# Recognizing a Mixed Helical Surface on Ribonuclease VapC with a Nanobody

Ribonuclease VapC, here from the DPANN group of archaea, presents a difficult kind of surface: greasy and polar groups lie side by side. Helices offer aromatic and aliphatic side chains, while glutamines, an arginine and an asparagine sit close by in loops and a short strand. A binder must bury the first without leaving the second unsatisfied. The binder is a nanobody, a single domain that reads its target mainly through three loops, CDR1, CDR2 and CDR3.

The structures and binding effects described here are all computed, and experiments might show something different.

Target sequence: MILLDTDIFIDHLRNVKSALDFFESLQQRDDVFFSAITEAELIAGSENNDPEKKEVLLHFLFCWNKIEVTNPIAVLAGDLKRKYNFLLPDAIIAATALHNNMEILTRNLKDFKKIKGLIVKAPY

Starting nanobody sequence: QVQLVESGGGLVQPGGSLRLSCAASGFTFTRYVMNWYRQVPGQGLEWVTSINNNGNTQYADSVKGRFTVSRDNPKSTVSLQMNSLKPEDTGVYYCMAFGKLIFAPRHWGQGTQVTVSS

Predicted structure:
């Protein structure tokens, strides 16, 4: 099971070729996840003032598996943020992966690799 | 070539039921979110419901609790069970496929007419 960091979705939305190829390679899998915090980060983009663009984004995210920020994940994220001095969205993503025994795919290997017990890989 | 063919529309009295079907071909059905939209007279195109690859569903507030979307991946079909139909549900219902890649083209059917009237 893999958890995609927000940056991978941002690259896809920006038409970055390596991200397009990466997402294409994932289409046959049913064990690809993202955090609800990633949805929040993506929706916060100013392009989503256009209702049509927001609808397209929400439909796209509906193609993939979302994990909610539950009470246990939120508590663990707080601990990770304090211990490793993360920004809160990154702490939530790391906590989601640890709580659910997932590997994180991210371009930010340096920051996530600090966390003991977390498997972190680059997507491309 | 991609085809989406809707069927099952018709005339029904208020409070009645209809089951719409959409047969898909020419693409990898399991890679797509399947959607129902409707064109209501005097209004624009309205999203009705979606069902993703894993069978998770979303519904417009106006149909929630009355409509049920389902898919049969081996048969490449999506269905819409419409219960407790109201005159406001009258319109042309379209099946639409949206792929897992945000820039992939959307595929639309030609629609099926649903009329709810005494």
């Amino acid at each position: 099971m893999i958890l995609l960091d927000t940056d991978i979705f941002i690259d896809h939305l920006r038409n970055v070729k390596s991200a397009l190829d990466f997402f294409e390679s994932l289409q046959q899998r049913d064990d690809v996840f993202f955090s609800a915090i990633t949805e929040a980060e993506l929706i916060a983009g100013s392009e989503n003032n256009d209702p049509e663009k927001k609808e397209v984004l929400l439909h796209f995210l509906f193609c993939w598996n979302k994990i909610e920020v539950t009470n246990p994940i939120a508590v663990l994220a707080g601990d990770l943020k304090r211990k490793y001095n993360f920004l809160l969205p990154d702490a939530i993503i790391a906590a989601t992966a640890l709580h659910n025994n997932m590997e994180i795919l991210t371009r930010n290997l340096k920051d996530f690799k600090k966390i003991k017990g977390l498997i972190v890989k680059a997507p491309y | 070539q991609v085809q989406l063919v809707e069927s099952g529309g018709g005339l029904v009295q208020p409070g009645g039921s209809l089951r719409l079907s959409c047969a898909a071909s020419g693409f990898t059905f399991t890679r797509y979110v399947m959607n129902w939209y409707r064109q209501v007279p005097g209004q624009g195109l309205e999203w009705v419901t979606s069902i993703n690859n894993n069978g998770n569903t979303q519904y417009a507030d106006s149909v929630k609790g009355r409509f049920t979307v389902s898919r049969d991946n081996p048969k490449s079909t999506v269905s819409l069970q419409m219960n407790s139909l109201k005159p406001e549900d009258t319109g042309v219902y379209y099946c639409m496929a949206f792929g897992k890649l945000i820039f992939a083209p959307r595929h639309w059917g030609q629609g099926t007419q649903v009329t709810v009237s005494s």

Residues are numbered sequentially along each chain, not by an antibody scheme. In the starting model, CDR2 lies over the target's Phe62. CDR3 carries Phe98, Lys100, Leu101, Ile102 and Phe103 across both helical and loop residues. CDR1 adds Arg31 and Val33, and framework residue Tyr37 hydrogen-bonds to the target's Glu55. Each trial below changes the running best, which at first is this starting design.

## Trial 1: p.Ser50Gln

Ser50, in the binder's CDR2, packs its small side chain against the target's Phe62. The substitution puts a longer, still polar chain there.

If the binder undergoes p.Ser50Gln, its complex with the target is predicted to form less readily, so Ser50 stays. Gln50 still packs on Phe62, but the binder's Val33 loses its contact with that ring and Tyr37 its hydrogen bond to Glu55. The added length probably disturbs the neighbors.

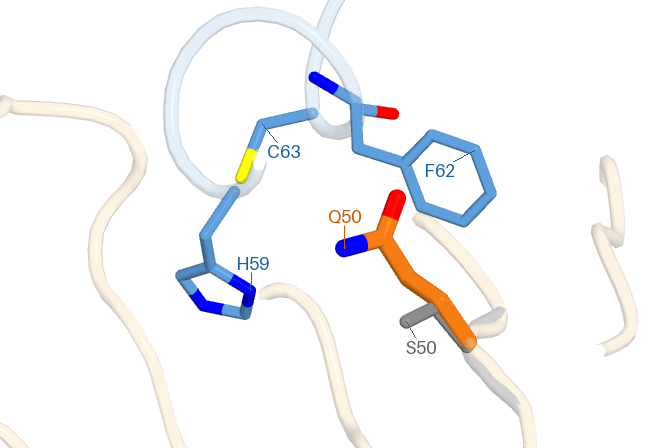
Close-up of p.Ser50Gln near target residues His59, Phe62 and Cys63, with the old side chain gray, the new one orange, the target blue, and the old binder laid onto the new pose. Here and below, any dashes link polar atoms that lie close in one sampled model; some don't hold up in repeat predictions, and the text doesn't count them.

## Trial 2: p.Asn54Gly

Asn54, also in CDR2, hydrogen-bonds to the target's Asn65. Glycine has no side chain with which to do so.

If p.Asn54Gly is introduced into the binder, binding to the target is predicted to stay about the same, and the running best is unchanged. Gly54 makes no lasting contact. The lost hydrogen bond is probably worth little, since polar groups can often bond to water instead.

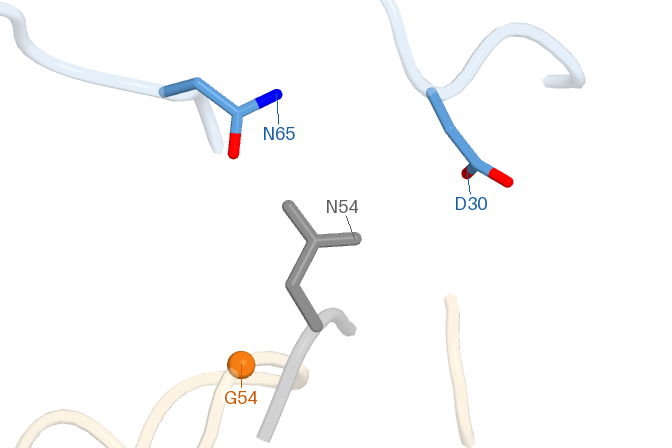
Close-up of p.Asn54Gly near target residues Asp30 and Asn65.

## Trial 3: p.Leu101Val

Leu101, in CDR3, packs among the target's His12, Phe23, Glu24 and Gln27. Valine is also greasy but shorter.

The model's comment on p.Leu101Val is that it seems to hurt binding, and Leu101 is retained. Val101 only grazes His12, Leu20, Gln27 and Phe60, and backbone hydrogen bonds from Lys100 to Trp64 and from Ile102 to His12 disappear. The shorter side chain probably fills this site poorly.

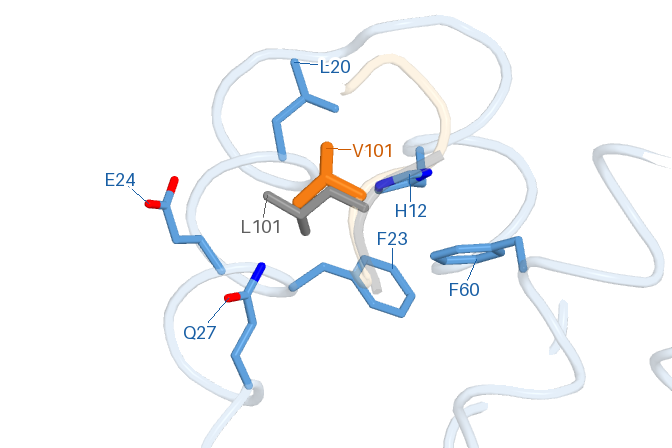
Close-up of p.Leu101Val near target residues His12, Leu20, Phe23, Glu24, Gln27 and Phe60.

## Trial 4: p.Val33Ala

Val33, in CDR1, packs on the target's Phe62 and Cys63. Alanine keeps the greasy character but is smaller.

If the binder undergoes p.Val33Ala, its complex with the target is predicted to form more readily. This design becomes the running best, and Ala33 is carried forward. Ala33 itself touches Phe62 and Cys63 only lightly, yet Tyr37 now also hydrogen-bonds to His59, and Phe103 packs on His12. A likely reading is that the smaller side chain lets its neighbors settle better.

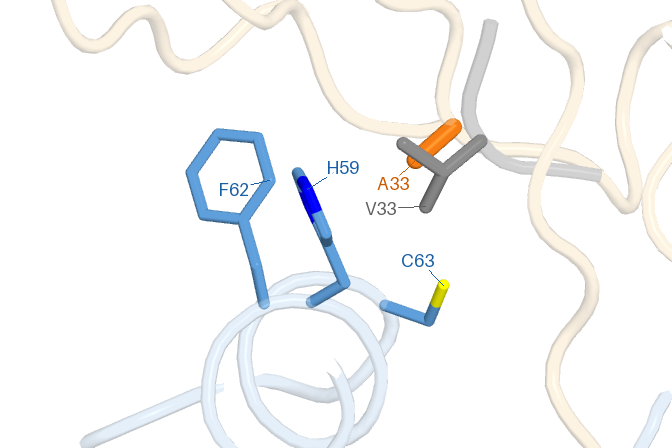
Close-up of p.Val33Ala near target residues His59, Phe62 and Cys63.

## Trial 5: p.Asn53Asp and p.Phe98Val

Asn53, in CDR2, makes only slight contact with the target's Cys63. Phe98, in CDR3, packs on Val56, His59 and Phe60. The first substitution adds a negative charge; the second replaces an aromatic ring with a small aliphatic group.

If p.Asn53Asp and p.Phe98Val are introduced together, binding to the target is predicted to weaken greatly, and neither is kept. Asp53 touches Cys63 as lightly as before, while Val98 has no steady contact. Loss of the ring is a plausible cause, but the pair cannot be separated here.

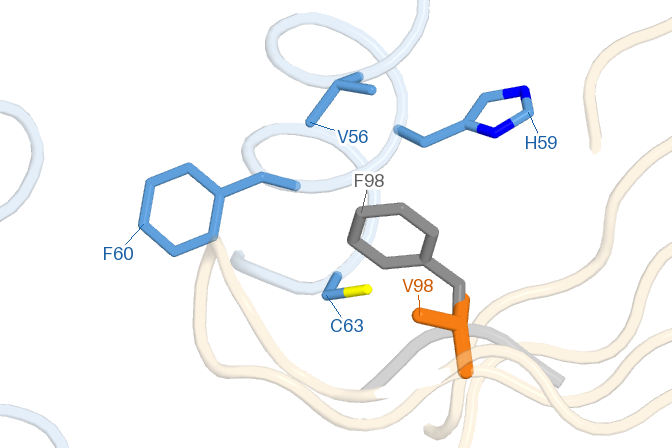
Close-up of p.Phe98Val near target residues Val56, His59, Phe60 and Cys63.

## Trial 6: p.Phe98Pro

The same Phe98, with its contacts to Val56, His59 and Phe60, now gives way alone to proline, which is smaller and rigid.

The model's comment on p.Phe98Pro is that it seems to hurt binding badly; Phe98 remains. Pro98 has only a faint contact with Cys63. Arg31 gains a hydrogen bond to the backbone of Gln28, but Tyr37 loses its bond to Glu55 and Lys100 its bond to the backbone of Arg29. Proline probably leaves too much of the greasy surface uncovered.

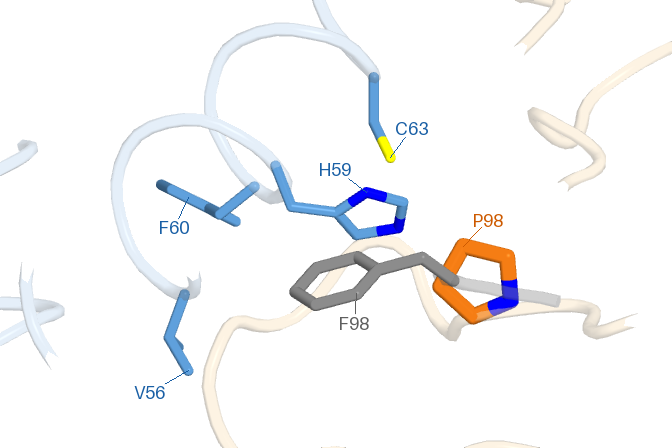
Close-up of p.Phe98Pro near target residues Val56, His59, Phe60 and Cys63.

## Trial 7: p.Ser50Tyr and p.Lys100Tyr

Ser50 packs on Phe62. Lys100, in CDR3, packs on Gln27, Cys63 and Trp64, and its side chain hydrogen-bonds to the backbone of Gln27 and Arg29; its own backbone bonds to Trp64. Both positions receive a bulky aromatic phenol.

If the binder undergoes both substitutions, its complex with the target is predicted to form far less readily, and both are dropped. The model settles on no trustworthy arrangement, so there are no new contacts to interpret, and blame cannot be divided between the two.

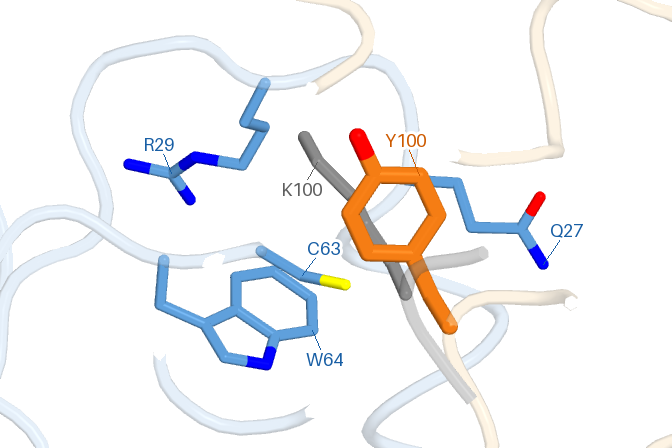
Close-up of p.Lys100Tyr near target residues Gln27, Arg29, Cys63 and Trp64.

## Trial 8: p.Ser50Gly and p.Phe98Trp

Ser50 again packs on Phe62, and Phe98 on Val56, His59 and Phe60. One substitution removes a small side chain; the other enlarges an aromatic one.

If p.Ser50Gly and p.Phe98Trp are introduced into the binder, binding to the target is predicted to weaken, and the running best stands. Gly50 just brushes Phe62. Trp98 keeps Val56 and His59 but not Phe60, and Asn35 loses its hydrogen bond to His59. The larger ring may fit less well, though the glycine could contribute.

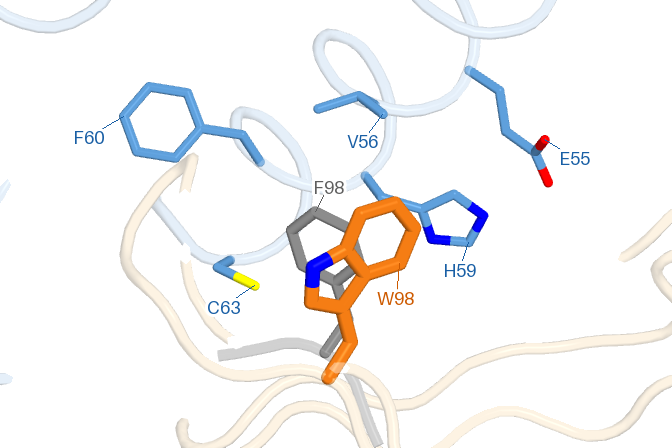
Close-up of p.Phe98Trp near target residues Glu55, Val56, His59, Phe60 and Cys63.

## Trial 9: p.Asn56Gly and p.Lys100Asn

Asn56, in CDR2, packs on Phe62. Lys100 holds the backbone of Gln27 and Arg29 through its side chain and packs on Gln27, Cys63 and Trp64. The substitutions remove one side chain and replace a long, charged one with a short, neutral one.

The model's comment on this pair is that it seems to hurt binding, so Asn56 and Lys100 stay. Gly56 has little hold on Phe62. Asn100 hydrogen-bonds to Gln27 and still packs on Cys63 and Trp64, but no longer bonds to Arg29. Its shorter reach is a possible cause, not an isolated one.

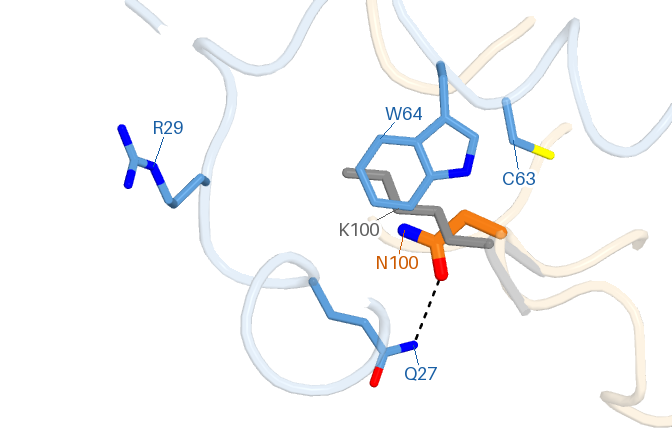
Close-up of p.Lys100Asn near target residues Gln27, Arg29, Cys63 and Trp64.

## Trial 10: p.Thr28Ile and p.Asn54Gly

Thr28, in CDR1, has no steady contact with the target. Asn54 hydrogen-bonds to Asn65. A greasy side chain replaces the first, and glycine the second.

If the binder undergoes both substitutions, its complex with the target is predicted to form more readily. This is the new running best, carrying Ile28 and Gly54 alongside Ala33. Neither new residue makes a steady contact, so the interface does not explain the gain. Gly54 alone was about neutral in the starting design, which hints at Ile28 without proving its role.

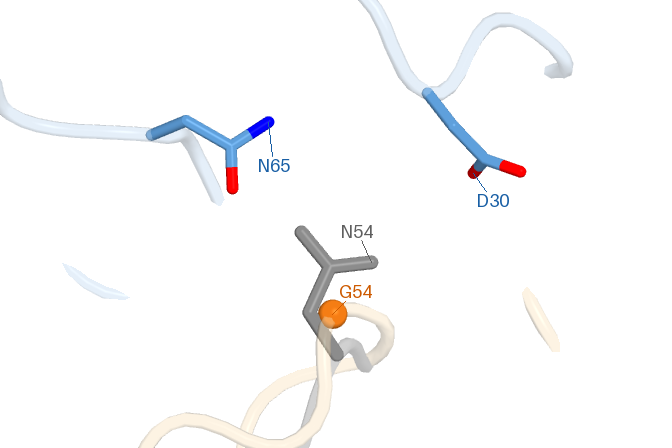
Close-up of p.Asn54Gly near target residues Asp30 and Asn65.

## Trial 11: p.Ser50Asp and p.Phe103Trp

Ser50 packs on Phe62, and Phe103, in CDR3, packs on the target's His12 and Asn15. The changes bring a negative charge and a larger aromatic ring.

If p.Ser50Asp and p.Phe103Trp are introduced into the binder, binding to the target is predicted to stay about the same; neither is adopted. Asp50 still packs on Phe62. Trp103 packs on Leu13 and hydrogen-bonds to Asn15 and to the backbone of His12. An aromatic side chain that can also hydrogen-bond seems tolerable here, although opposing effects could be canceling.

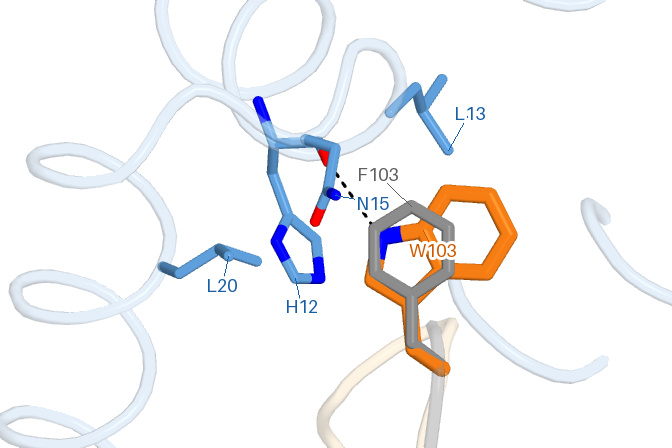
Close-up of p.Phe103Trp near target residues His12, Leu13, Asn15 and Leu20.

## Trial 12: p.Leu101Phe and p.Phe103Tyr

Leu101 packs on His12, Phe23, Glu24 and Gln27; Phe103 packs on His12 and Asn15. The first becomes aromatic, and the second gains a hydroxyl group.

The model's comment on this pair is that it seems to hurt binding severely, and both original residues stay. Phe101 keeps its partners and adds Leu20, while Tyr103 packs on Leu13 and hydrogen-bonds to its backbone. Lys100, however, loses its hydrogen bonds to Gln27 and Trp64. Bulk at 101 may disturb that neighbor, but the two changes are not separated.

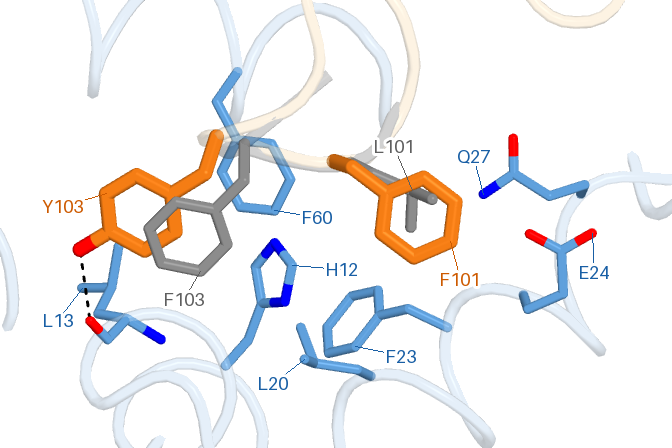
Close-up of p.Leu101Phe and p.Phe103Tyr near target residues His12, Leu13, Leu20, Phe23, Glu24, Gln27 and Phe60.

## Trial 13: p.Phe103Gly

Phe103, packing on His12 and Asn15, is now replaced alone, and by a residue with no side chain.

If the binder undergoes p.Phe103Gly, its complex with the target is predicted to form less readily, so Phe103 is kept. Gly103 has no steady contact; Asn35 also loses its bond to His59, and Ile102 its packing on Val56. The likely cause is the missing aromatic bulk.

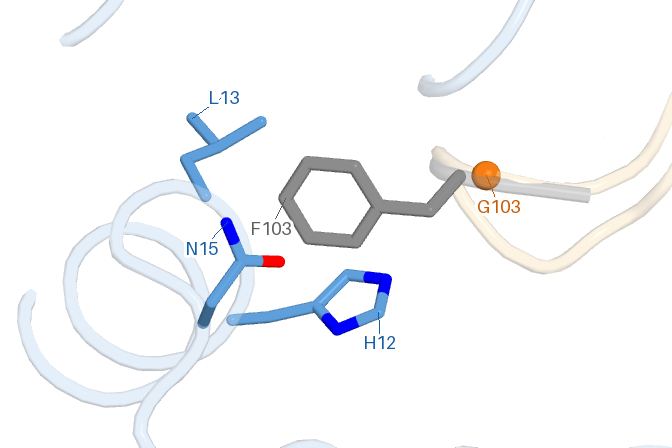
Close-up of p.Phe103Gly near target residues His12, Leu13 and Asn15.

## Trial 14: p.Arg31Val and p.Asn52Asp

Arg31, in CDR1, packs on Gln27. Asn52, in CDR2, packs on Phe62 and hydrogen-bonds to its backbone. Valine is smaller and uncharged; aspartate is similar in size to asparagine but negative.

If p.Arg31Val and p.Asn52Asp are introduced into the binder, binding to the target is predicted to weaken, and both are rejected. Val31 packs on Gln28 instead of Gln27. Asp52 still packs on Phe62 but loses the hydrogen bond, a plausible cost of the new charge. Either change could be responsible.

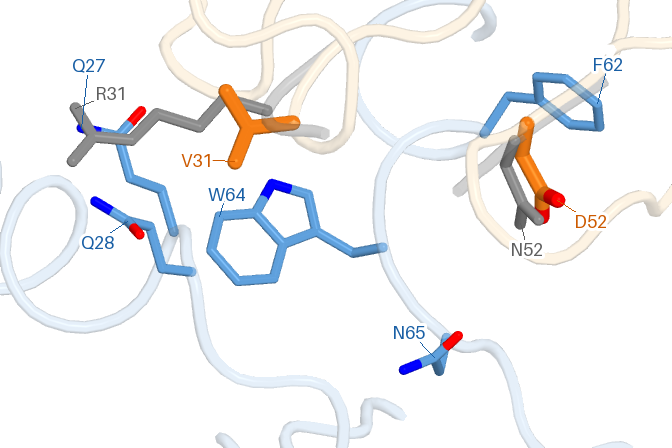
Close-up of p.Asn52Asp and p.Arg31Val near target residues Gln27, Gln28, Phe62, Trp64 and Asn65.

## Trial 15: p.Gln58Ser and p.Phe98Met

Gln58, in CDR2, packs on Phe62, and Phe98 on Val56, His59 and Phe60. Serine shortens the first; methionine keeps the second greasy but makes it flexible and nonaromatic.

The model's comment on this pair is that it seems to hurt binding greatly, and the running best does not change. Ser58 still packs on Phe62. Met98 packs on His59 and Cys63, and Tyr37 loses its bonds to Glu55 and His59. Methionine probably replaces the ring poorly, though serine's share is unknown.

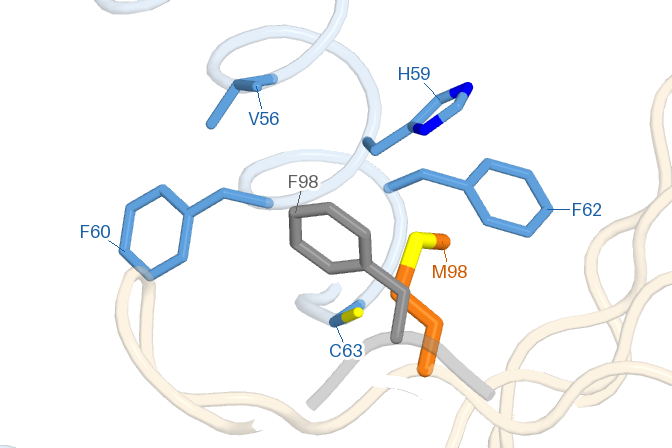
Close-up of p.Phe98Met near target residues Val56, His59, Phe60, Phe62 and Cys63.

## Trial 16: p.Ile51Ser

Ile51, in CDR2, makes only marginal contact with Phe62. Serine is smaller and polar.

If the binder undergoes p.Ile51Ser, its complex with the target is predicted to form about as readily, and Ile51 remains by default. Ser51 meets Phe62 just as lightly, while Phe98 also packs on Cys63. A side chain so little engaged probably has little to lose.

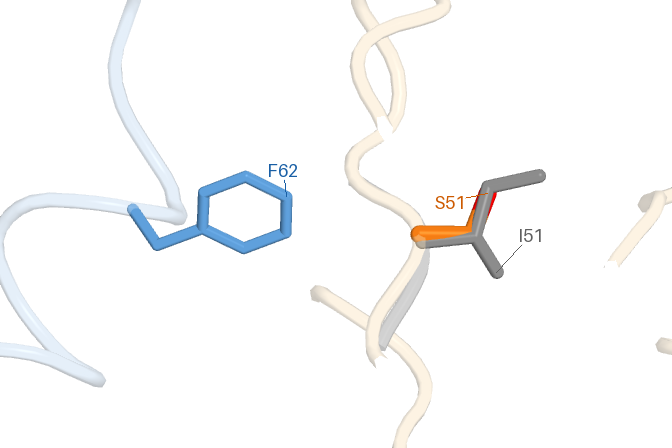
Close-up of p.Ile51Ser near target residue Phe62.

## Trial 17: p.Lys100Trp

Lys100 is replaced alone, putting at risk its side-chain hydrogen bonds to the backbone of Gln27 and Arg29 and its packing on Gln27, Cys63 and Trp64. Tryptophan is large, aromatic and uncharged.

If p.Lys100Trp is introduced into the binder, binding to the target is predicted to weaken greatly, and Lys100 stays. Trp100 packs on Phe23, Glu24, Gln27 and Trp64 and keeps the backbone bond to Trp64, but both side-chain bonds are gone. Extra greasy contact probably does not repay the lost polar ones.

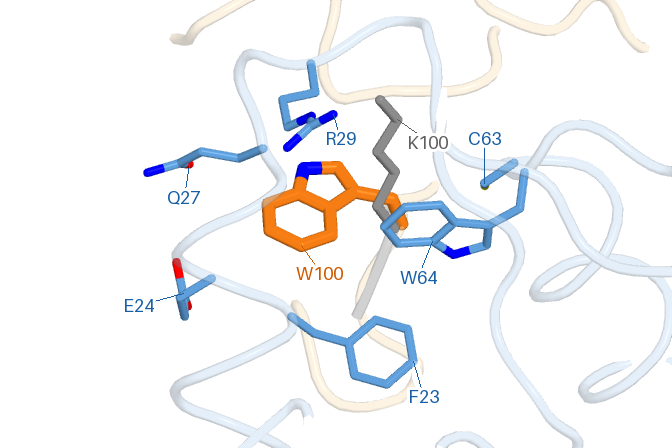
Close-up of p.Lys100Trp near target residues Phe23, Glu24, Gln27, Arg29, Cys63 and Trp64.

## Trial 18: p.Arg31Tyr and p.Thr57Val

Arg31 packs on Gln27. Thr57, in CDR2, lies at the margin of Phe62. An aromatic ring replaces the charged chain, and a greasy group the polar one.

The model's comment on this pair is that it seems to help binding, and Tyr31 and Val57 enter the running best. Tyr31 packs on both Gln27 and Gln28; Val57 still touches Phe62 only slightly. The broad tyrosine ring may cover the glutamines better, but the contribution of Val57 is not isolated.

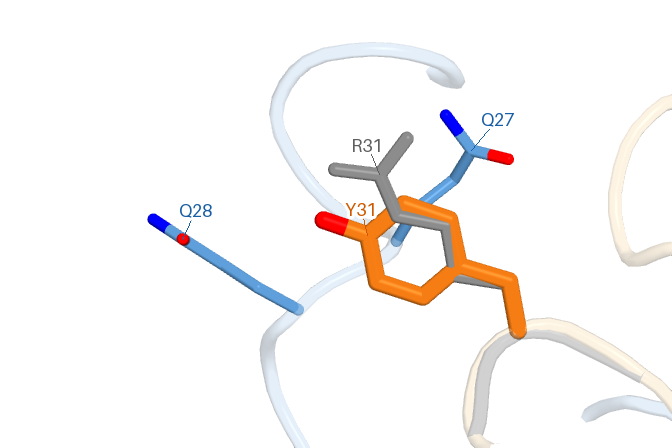
Close-up of p.Arg31Tyr near target residues Gln27 and Gln28.

## The design that results

The overall best is the design from this last trial. It carries Ile28, Tyr31, Ala33, Gly54 and Val57, and its predicted binding is far better than that of the starting nanobody.

Final nanobody sequence: QVQLVESGGGLVQPGGSLRLSCAASGFIFTYYAMNWYRQVPGQGLEWVTSINNGGNVQYADSVKGRFTVSRDNPKSTVSLQMNSLKPEDTGVYYCMAFGKLIFAPRHWGQGTQVTVSS

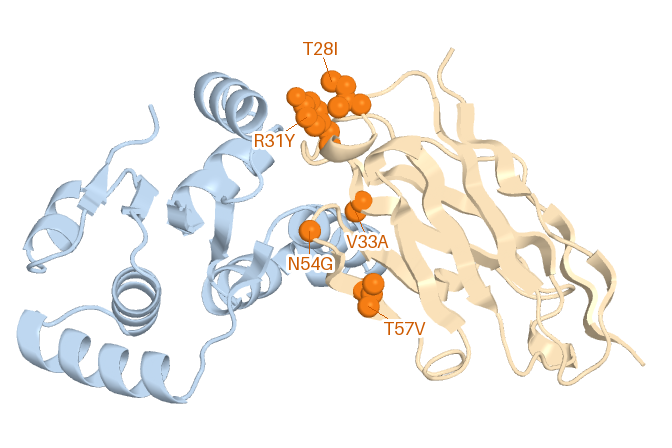
The whole final complex, with the target pale blue, the binder pale orange, and the side chains that differ from the start shown as orange spheres.

## What this target wants from a binder

The predictions favor a CDR3 that changes little. At 98, facing Val56, His59 and Phe60, they favor phenylalanine: proline alone is heavily penalized, and valine, tryptophan and methionine all fare worse in pairs. At 100 they favor lysine, long and charged, holding the backbone of Gln27 and Arg29; tryptophan alone costs much, and designs with asparagine or tyrosine also lose. At 101 leucine suits the site near His12 and Phe23, where valine is too little and phenylalanine is suspect. At 103 they favor aromatic bulk over glycine. Tryptophan passes there in a pair, while tyrosine appears only in a failing one.

Around Phe62, small residues are preferred at 33 and 50. Alanine at 33 helps, and glutamine at 50 hurts, though aspartate at 50 is tolerated in a pair. Asparagine at 52 and 56 and glutamine at 58 are best left alone, though their replacements were never tested singly. At 31, beside Gln27 and Gln28, tyrosine looks promising and valine doubtful, both from paired changes.

The hydrogen bond from Asn54 to Asn65 appears dispensable, as does the greasy side chain at 51. Above all, the predictions advise against trading the lysine at 100 or the phenylalanine at 98 for mere bulk or mere greasiness.